Biochemist: The target is a DUF4274 domain-containing protein from Bacteroidota.

Target sequence: MLNDKEKHLINSFEGNNNLKKWIKSIKESNNPFFLKESAETYNWDDGFELPSIIANHPYCDKGTALTLFWLAEGIVYHKGEIAKDEYNGDWVNFCEMIGDKLINETYKEGAVSFNPGLSRVSIYKYKKCGIPEAPYKPVEGVKNR

Starting minibinder: SERERRLRRRLREAAREIRARIRAGLPAYRAIREVYDEAPDELKAMLVLPGKGFNPFVRFAHYIFRLLRE

A model of the two together, with the target as the first chain:
Amino acid sequence: MLNDKEKHLINSFEGNNNLKKWIKSIKESNNPFFLKESAETYNWDDGFELPSIIANHPYCDKGTALTLFWLAEGIVYHKGEIAKDEYNGDWVNFCEMIGDKLINETYKEGAVSFNPGLSRVSIYKYKKCGIPEAPYKPVEGVKNR
Amino acid sequence: SERERRLRRRLREAAREIRARIRAGLPAYRAIREVYDEAPDELKAMLVLPGKGFNPFVRFAHYIFRLLRE
Repeated sequence: MLNDKEKHLINSFEGNNNLKKWIKSIKESNNPFFLKESAETYNWDDGFELPSIIANHPYCDKGTALTLFWLAEGIVYHKGEIAKDEYNGDWVNFCEMIGDKLINETYKEGAVSFNPGLSRVSIYKYKKCGIPEAPYKPVEGVKNR
Repeated sequence: SERERRLRRRLREAAREIRARIRAGLPAYRAIREVYDEAPDELKAMLVLPGKGFNPFVRFAHYIFRLLRE
């Protein structure tokens, strides 16, 4: 969970849009909830550097990685419906990177939960598209992490 | 501007609905997604940036998380 110092830091970064200090705080953190809350609070219009640092962070657990994947709409890329072009390259690179890491079981289950809340129809369609289950399988955080 | 005021109004309406679904037990991501998918085309169009259109859902989610924290 987030402590009061961590909550204050995220609120201060959101209000001031101080990306360099935010990234530094992320690199110094060992708390996957700080990573997750940062991903949710961050304005992704500012680019993929911060999300990529989270995705490659030693303490990014599977729940945090799934949060990144679904917030970025990684499932849309992995359905094969959108081709890379001169404007979406950073998005494509991020979706490939985090999707591959999820598929290859790079992330461990930790304290962060994530549930995309998918219907049976959606799960069936993803299986038919050939998407491995890991990017769309829910994870429940473990209390004792 | 009038466009910005309309956008803020629609986002506040969406945030109220999202809070209600979360309180009713939906996972937060699911509640945000459902309300986004049900939103009028006008709101979704307001979230598109021409020529550099990073995913309008991502922008929606960002604004909603800000409103949920108020």

Structural biologist: All the structures and binding outcomes here are computed predictions, not measurements.

Biochemist: What happens with Y29M and H62Q together?

Structural biologist: Predicted affinity falls sharply. In the starting binder, Tyr29 on helix 2 rests against the target's Trp70, Phe114 and Pro116, while His62 on helix 4 touches target Asn43 and hydrogen-bonds to the backbone of Thr41 and Tyr42. With both rings replaced by flexible chains, the binder has no reliable placement. Neither mutation can be blamed alone, and the start remains the current lead.

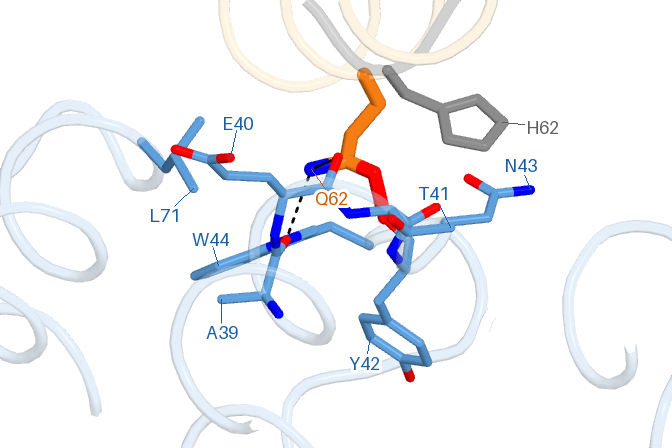
H62Q near target Thr41, Tyr42 and Asn43, with the old side chain in gray, the new one in orange and target residues in blue. Throughout, dashed lines are the polar contacts of just the one model drawn; the discussion ignores those that don't recur across predictions.

Biochemist: What about R30Q with F65D?

Structural biologist: The pair is expected to reduce affinity greatly. Binder Arg30, on helix 2, hydrogen-bonds to the backbone of target Pro116 and Gly117, and binder Phe65, on helix 4, lies against target Glu40. Glutamine may fall short of that backbone, and aspartate may repel Glu40, but the variant's docking is too uncertain to tell.

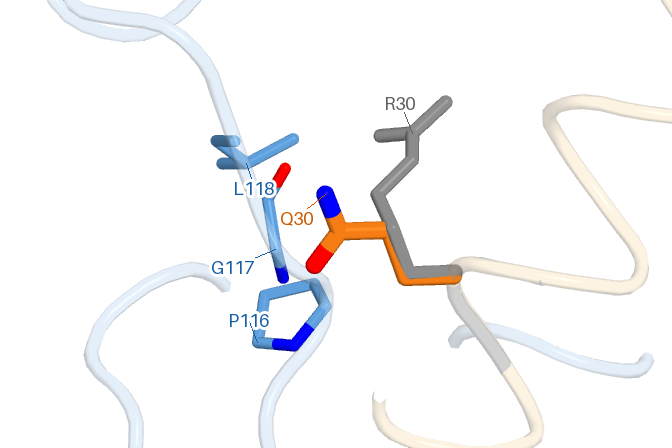
R30Q overlaid on the earlier pose, beside target Pro116, Gly117 and Leu118.

Biochemist: And F57H on its own?

Structural biologist: The modelled interaction gets much weaker. The binder's Phe57, on helix 4, leans on target Glu73. Histidine keeps a flat ring but is smaller and more polar, and no dependable complex emerges, suggesting that aromatic character alone is insufficient.

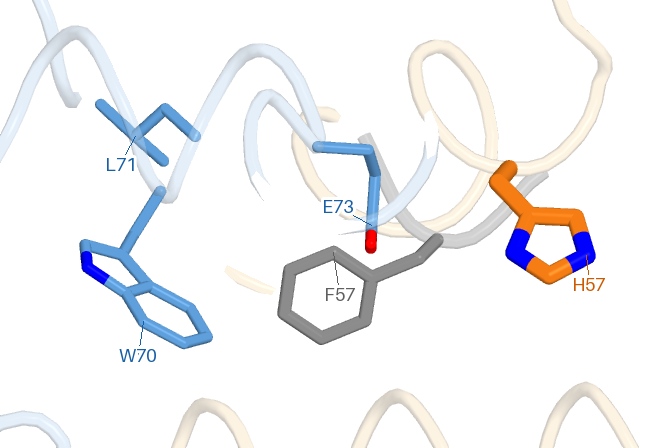
F57H near target Trp70, Leu71 and Glu73.

Biochemist: How does F57N compare with the current lead?

Structural biologist: It is predicted to diminish binding severely. Asparagine could in principle hydrogen-bond to target Glu73, where the phenyl ring rests, yet the binder finds no convincing position. The ring's broad nonpolar surface may matter more than a polar partner.

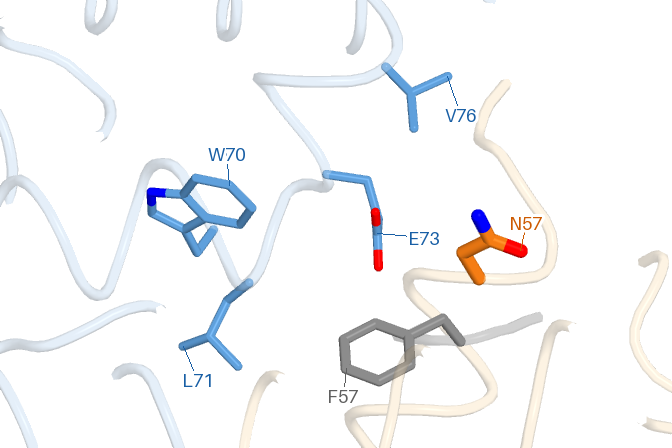
F57N with target Trp70, Leu71, Glu73 and Val76.

Biochemist: What do F57V and H62V do together?

Structural biologist: Predicted affinity drops steeply. The original helix 4 side chains reach target Glu73 and the stretch from Thr41 to Asn43. Valine is short, less suited to helices and unable to make histidine's side-chain hydrogen bonds. Any of that could contribute, though the new contacts are unresolved.

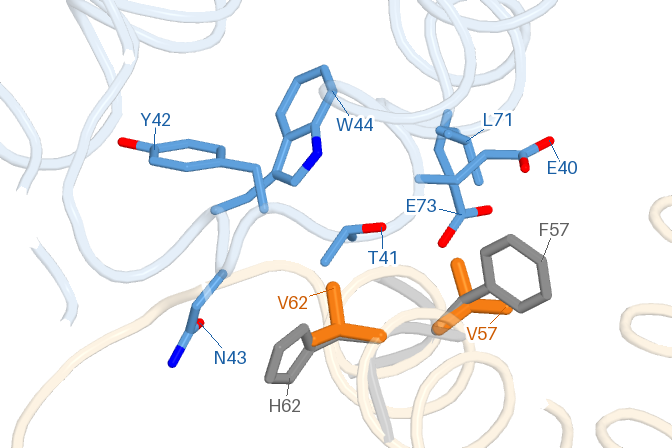
H62V and F57V superimposed on the earlier pose, near target Thr41, Tyr42, Asn43 and Glu73.

Biochemist: How does R66F fare?

Structural biologist: It is expected to reduce affinity substantially. Binder Arg66, on helix 4, forms a salt bridge with target Glu14. Phenylalanine has no charge to offer that carboxylate, which may explain why the variant lacks a well-defined binding mode.

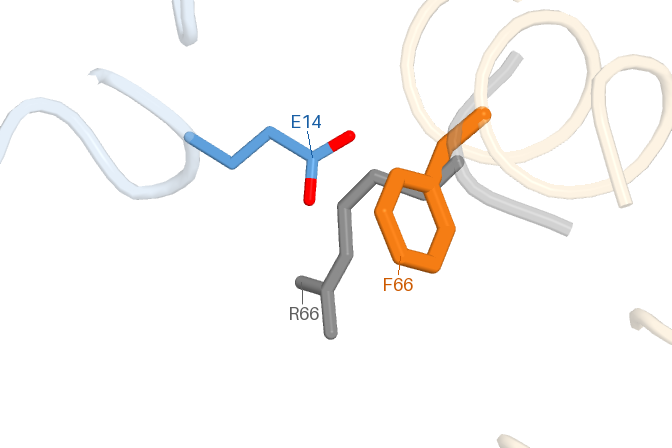
R66F beside target Glu14.

Biochemist: What comes of I18A with H62Y?

Structural biologist: Predicted affinity rises, and this variant becomes the current lead. Binder position 18, on helix 1, has no steady target contact before or after. At 62, tyrosine trades histidine's bonds to the target backbone for a hydrogen bond to Glu14, while lying along Thr41, Tyr42 and Asn43. Elsewhere, binder Pro27 leaves target Asn115, and binder Arg30 loses its backbone hydrogen bonds. Tyrosine's longer reach plausibly outweighs those losses, but I18A may contribute too.

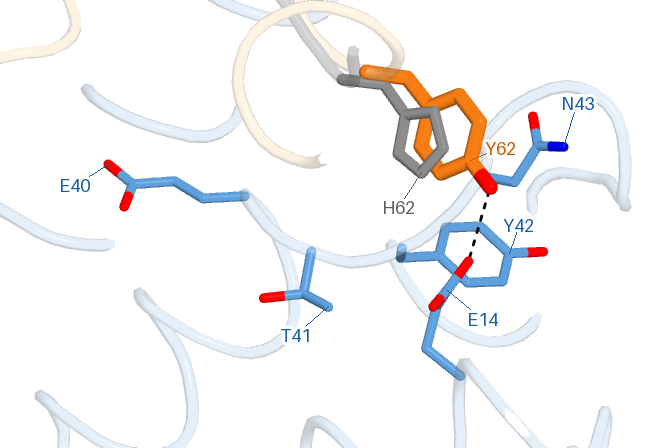
H62Y among target Glu14, Thr41, Tyr42 and Asn43.

Biochemist: On that background, what does K52R do?

Structural biologist: Predicted affinity is essentially unchanged, so the current lead keeps Lys52. This binder loop residue only grazes target Asp45, whereas arginine settles against it and hydrogen-bonds to its backbone. The added contact brings no evident benefit.

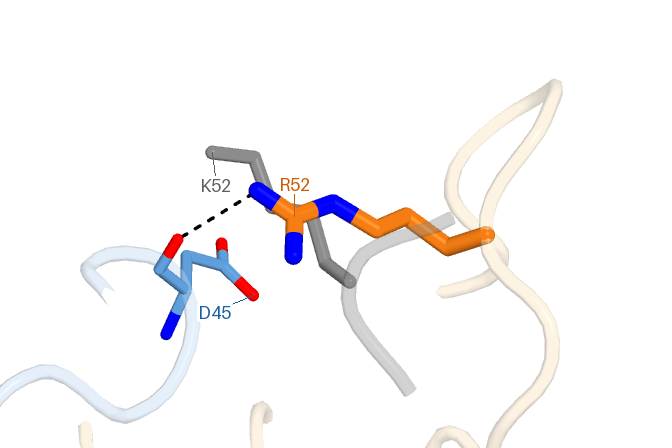
K52R beside target Asp45, with the old binder overlaid on the new pose.

Biochemist: And Y29F?

Structural biologist: The modelled interaction becomes far weaker. Phenylalanine still meets the target's Trp70, Phe114 and Pro116, so the contacts don't explain the result. Only the hydroxyl is removed, which suggests it has a role beyond that packing.

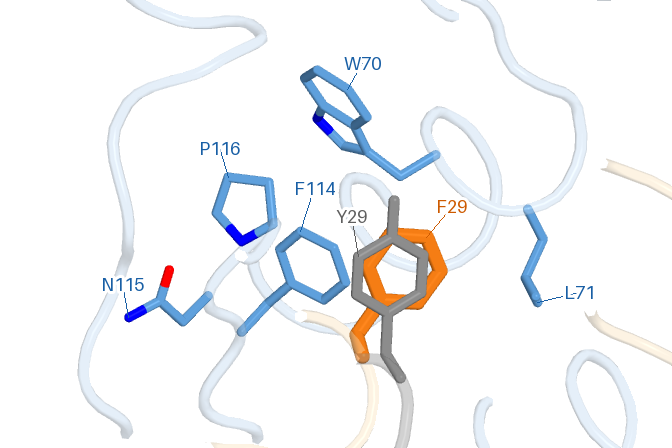
Y29F against target Trp70, Phe114 and Pro116.

Biochemist: What is the effect of F57L?

Structural biologist: It is predicted to diminish binding markedly. Phe57's contact with target Glu73 gives way to an uncertain arrangement of the two proteins. Leucine is hydrophobic and comfortable in a helix, so I infer that the phenyl ring's size and flatness matter as well.

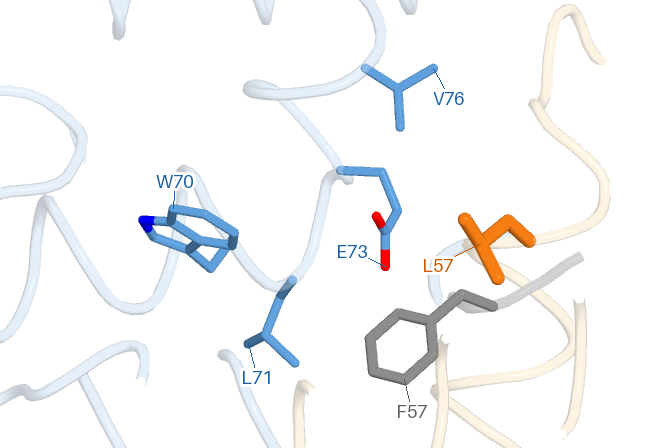
F57L near target Trp70, Leu71, Glu73 and Val76.

Biochemist: How about F65Y?

Structural biologist: Predicted affinity falls. Either ring at binder position 65 sits against target Glu40, so the contacts offer no clear cause. The added hydroxyl may be costly to take out of water without a compensating hydrogen bond.

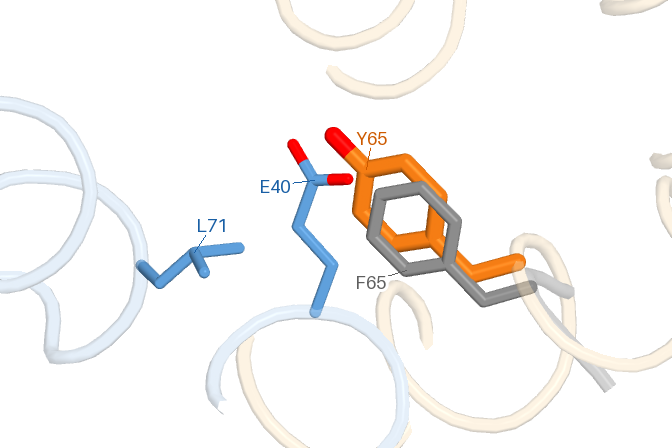
F65Y beside target Glu40 and Leu71.

Biochemist: What happens with F54V?

Structural biologist: This mutation is expected to enhance affinity, and it joins the current lead. Before the change, Phe54 in the binder's loop lies against target Val76, Ile82 and Trp91. Valine instead meets target Trp44 and Phe48, which Phe54 touches in the starting design. A compact, branched hydrophobic group may let the loop sit more comfortably against those aromatic rings.

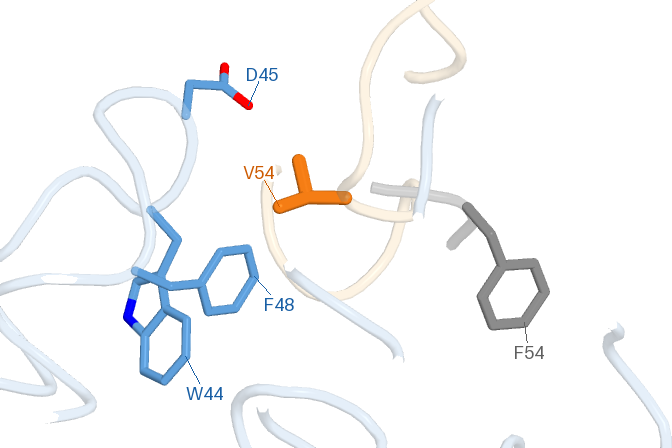
F54V near target Trp44, Asp45 and Phe48, with the old binder superimposed on the new pose.

Biochemist: And Y29W?

Structural biologist: Predicted affinity falls a long way. Tryptophan keeps tyrosine's contacts with target Trp70, Phe114 and Pro116 and adds Leu71. On helix 4, however, binder Phe65 loses target Glu40, and binder Arg69 loses its hydrogen bond and packing with target Thr41. The larger ring may shift the binder, gaining locally at the expense of another helix.

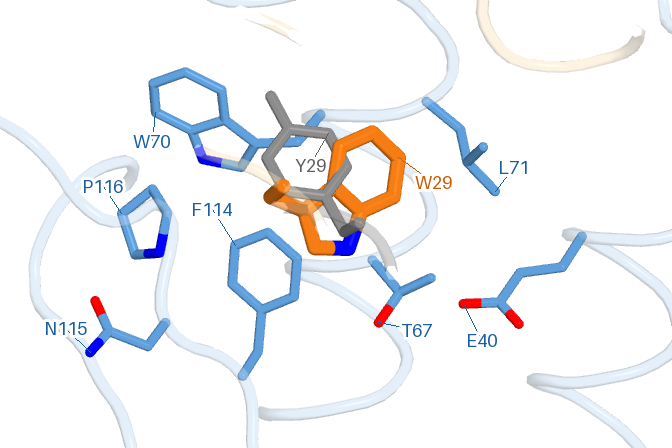
Y29W among target Trp70, Leu71, Phe114 and Pro116.

Biochemist: What does Y29E give?

Structural biologist: A much weaker modelled interaction, with no trustworthy bound structure. Glutamate puts a charge where tyrosine meets the target's largely nonpolar Trp70, Phe114 and Pro116. Burying a carboxylate there is probably costly, and the ring's packing surface is gone too.

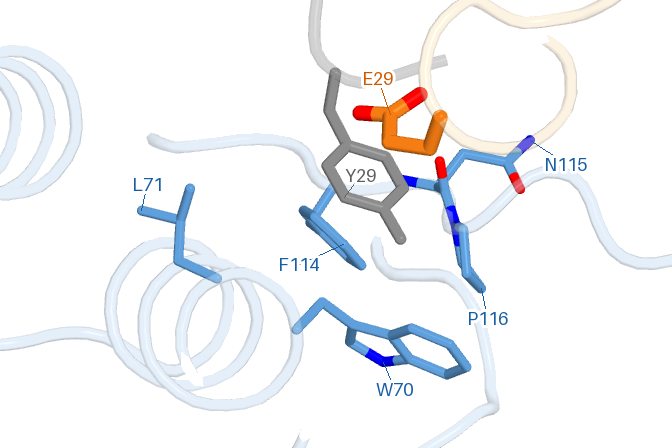
Y29E near target Trp70, Phe114 and Pro116.

Biochemist: How does F57D turn out?

Structural biologist: It is expected to reduce affinity drastically. Aspartate replaces the ring next to target Glu73 with a like charge, and the binder's position becomes uncertain. Repulsion may contribute, but uncharged replacements also fare badly, so losing the phenyl ring is the likelier common cause.

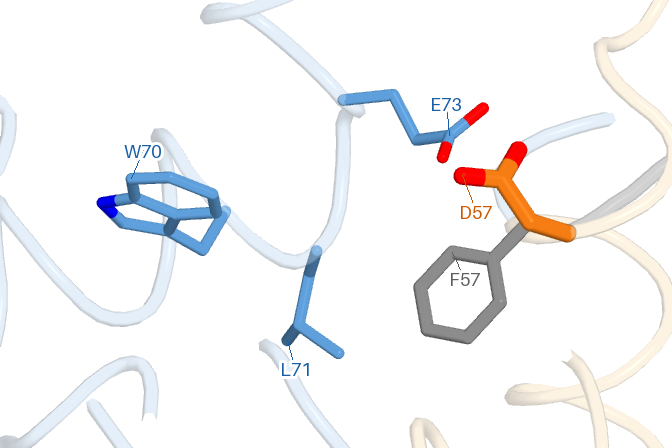
F57D overlaid on the earlier pose, with target Trp70, Leu71 and Glu73.

Biochemist: What about A61L with R69Y?

Structural biologist: Together they are predicted to diminish binding greatly. On helix 4, binder Ala61 just brushes target Leu71, while binder Arg69 hydrogen-bonds to target Asn11 and Thr41. Leucine might crowd the interface, and tyrosine might fail to reproduce arginine's bonds. The variant has no reliable placement, and the two effects can't be separated.

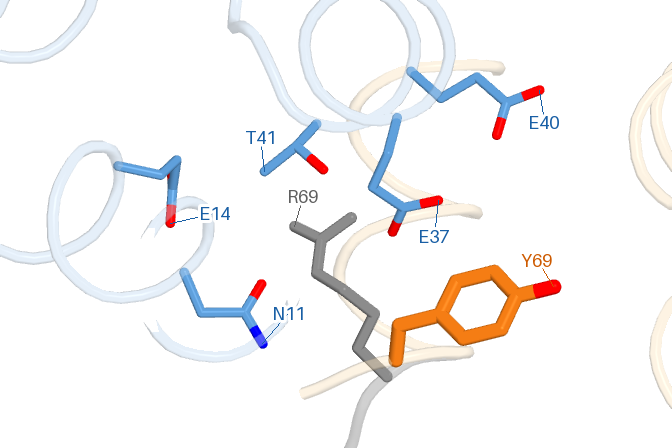
R69Y superimposed on the earlier pose, near target Asn11, Glu37 and Thr41.

Biochemist: And Y29W combined with V54M?

Structural biologist: Predicted affinity plunges. In the current lead, Tyr29 meets target Trp70, Phe114 and Pro116, and Val54 meets target Trp44 and Phe48. Enlarging both leaves the complex poorly defined. Y29W alone is already very damaging in the predictions, so this says little about methionine.

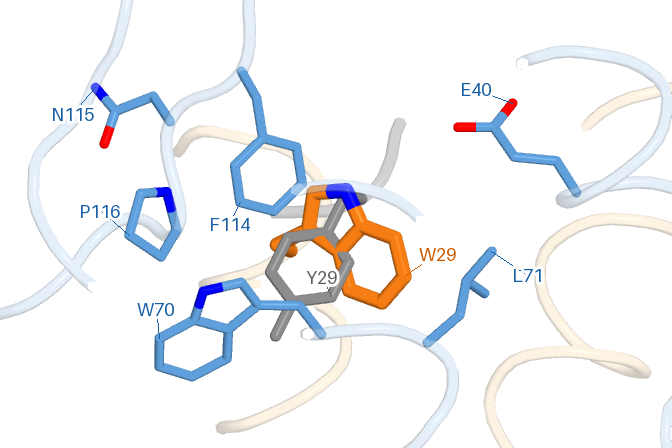
Y29W in the double variant, with target Trp70, Leu71, Phe114 and Pro116.

Biochemist: What does N55P do?

Structural biologist: It is predicted to boost binding and is carried into the current lead. Binder Asn55, in the loop before helix 4, hydrogen-bonds to target Glu73. Proline gives up that bond but stays against Glu73 and also reaches target Ile82 and Trp91, while binder Val58 gains contact with Glu73. The nonpolar ring probably suits Ile82 and Trp91, and its restricted backbone may steady the loop.

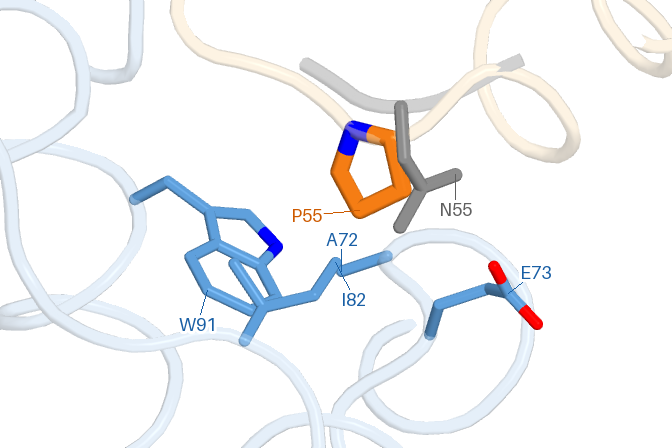
N55P among target Ala72, Glu73, Ile82 and Trp91.

Biochemist: How do V58R and F65Y fare together?

Structural biologist: The modelled interaction gets far weaker. Binder Val58, on helix 4, nestles against target Trp44, Ala72 and Glu73. Arginine keeps Trp44, exchanges the others for Leu71, and hydrogen-bonds to the backbone of target Ala39, Glu40 and Tyr42. Those bonds may not repay the cost of burying its charge. Binder Tyr65 still touches Glu40, but F65Y alone lowers predicted affinity in an earlier lead, so arginine can't be assigned all the blame.

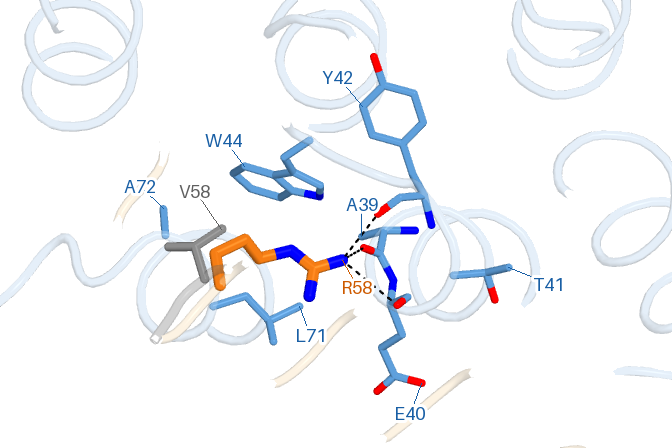
V58R near target Ala39, Glu40, Tyr42, Trp44 and Leu71.

Biochemist: Which design ranks highest overall?

Structural biologist: The one carrying I18A, F54V, N55P and H62Y. Its predicted affinity is far above the start's, and its interface is modelled with confidence.

Its sequence is: SERERRLRRRLREAAREARARIRAGLPAYRAIREVYDEAPDELKAMLVLPGKGVPPFVRFAYYIFRLLRE

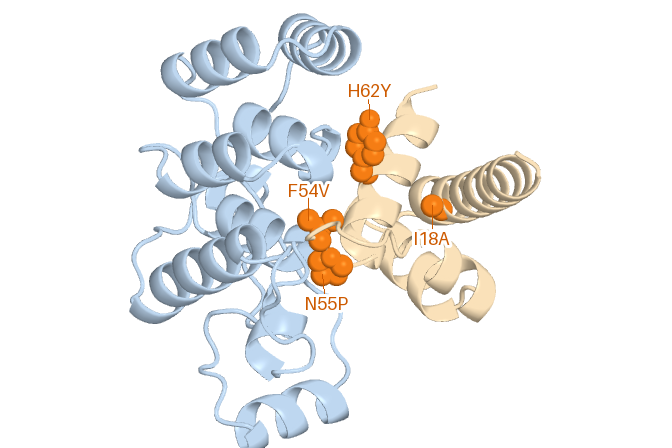
The whole final complex, with the target in pale blue, the binder in pale orange and side chains that differ from the start as orange spheres.

Biochemist: So what does this target want from a binder?

Structural biologist: The predictions favor particular rings in particular places. Binder position 29 prefers tyrosine against target Trp70 and Phe114, even over phenylalanine or tryptophan. Position 57 prefers phenylalanine against target Glu73 to every replacement tried, and position 65 favors phenylalanine beside target Glu40. Tyrosine at 62 spans target Glu14 and Thr41 to Asn43, though its benefit is seen only alongside I18A.

Compact nonpolar side chains are favored nearby: binder Val54 against target Phe48, binder Pro55 against target Ile82 and Trp91, and binder Val58 against target Trp44 and Ala72. Arginines supply polar links, with binder Arg33 and Arg59 forming salt bridges to target Glu73 and Asp45 respectively, although neither is varied, and binder Arg69 hydrogen-bonding to target Asn11. Binder Arg66 is preferred to phenylalanine in the starting design, but its salt bridge is not among the final contacts.

The predictions argue against acidic residues at 29 and 57, extra bulk at 29 and smaller side chains at 57. Less certainly, because those mutations come in pairs, they disfavor aspartate at 65 and arginine at 58. Overall they favor a close fit of size and chemistry over simply adding contacts or hydrogen bonds.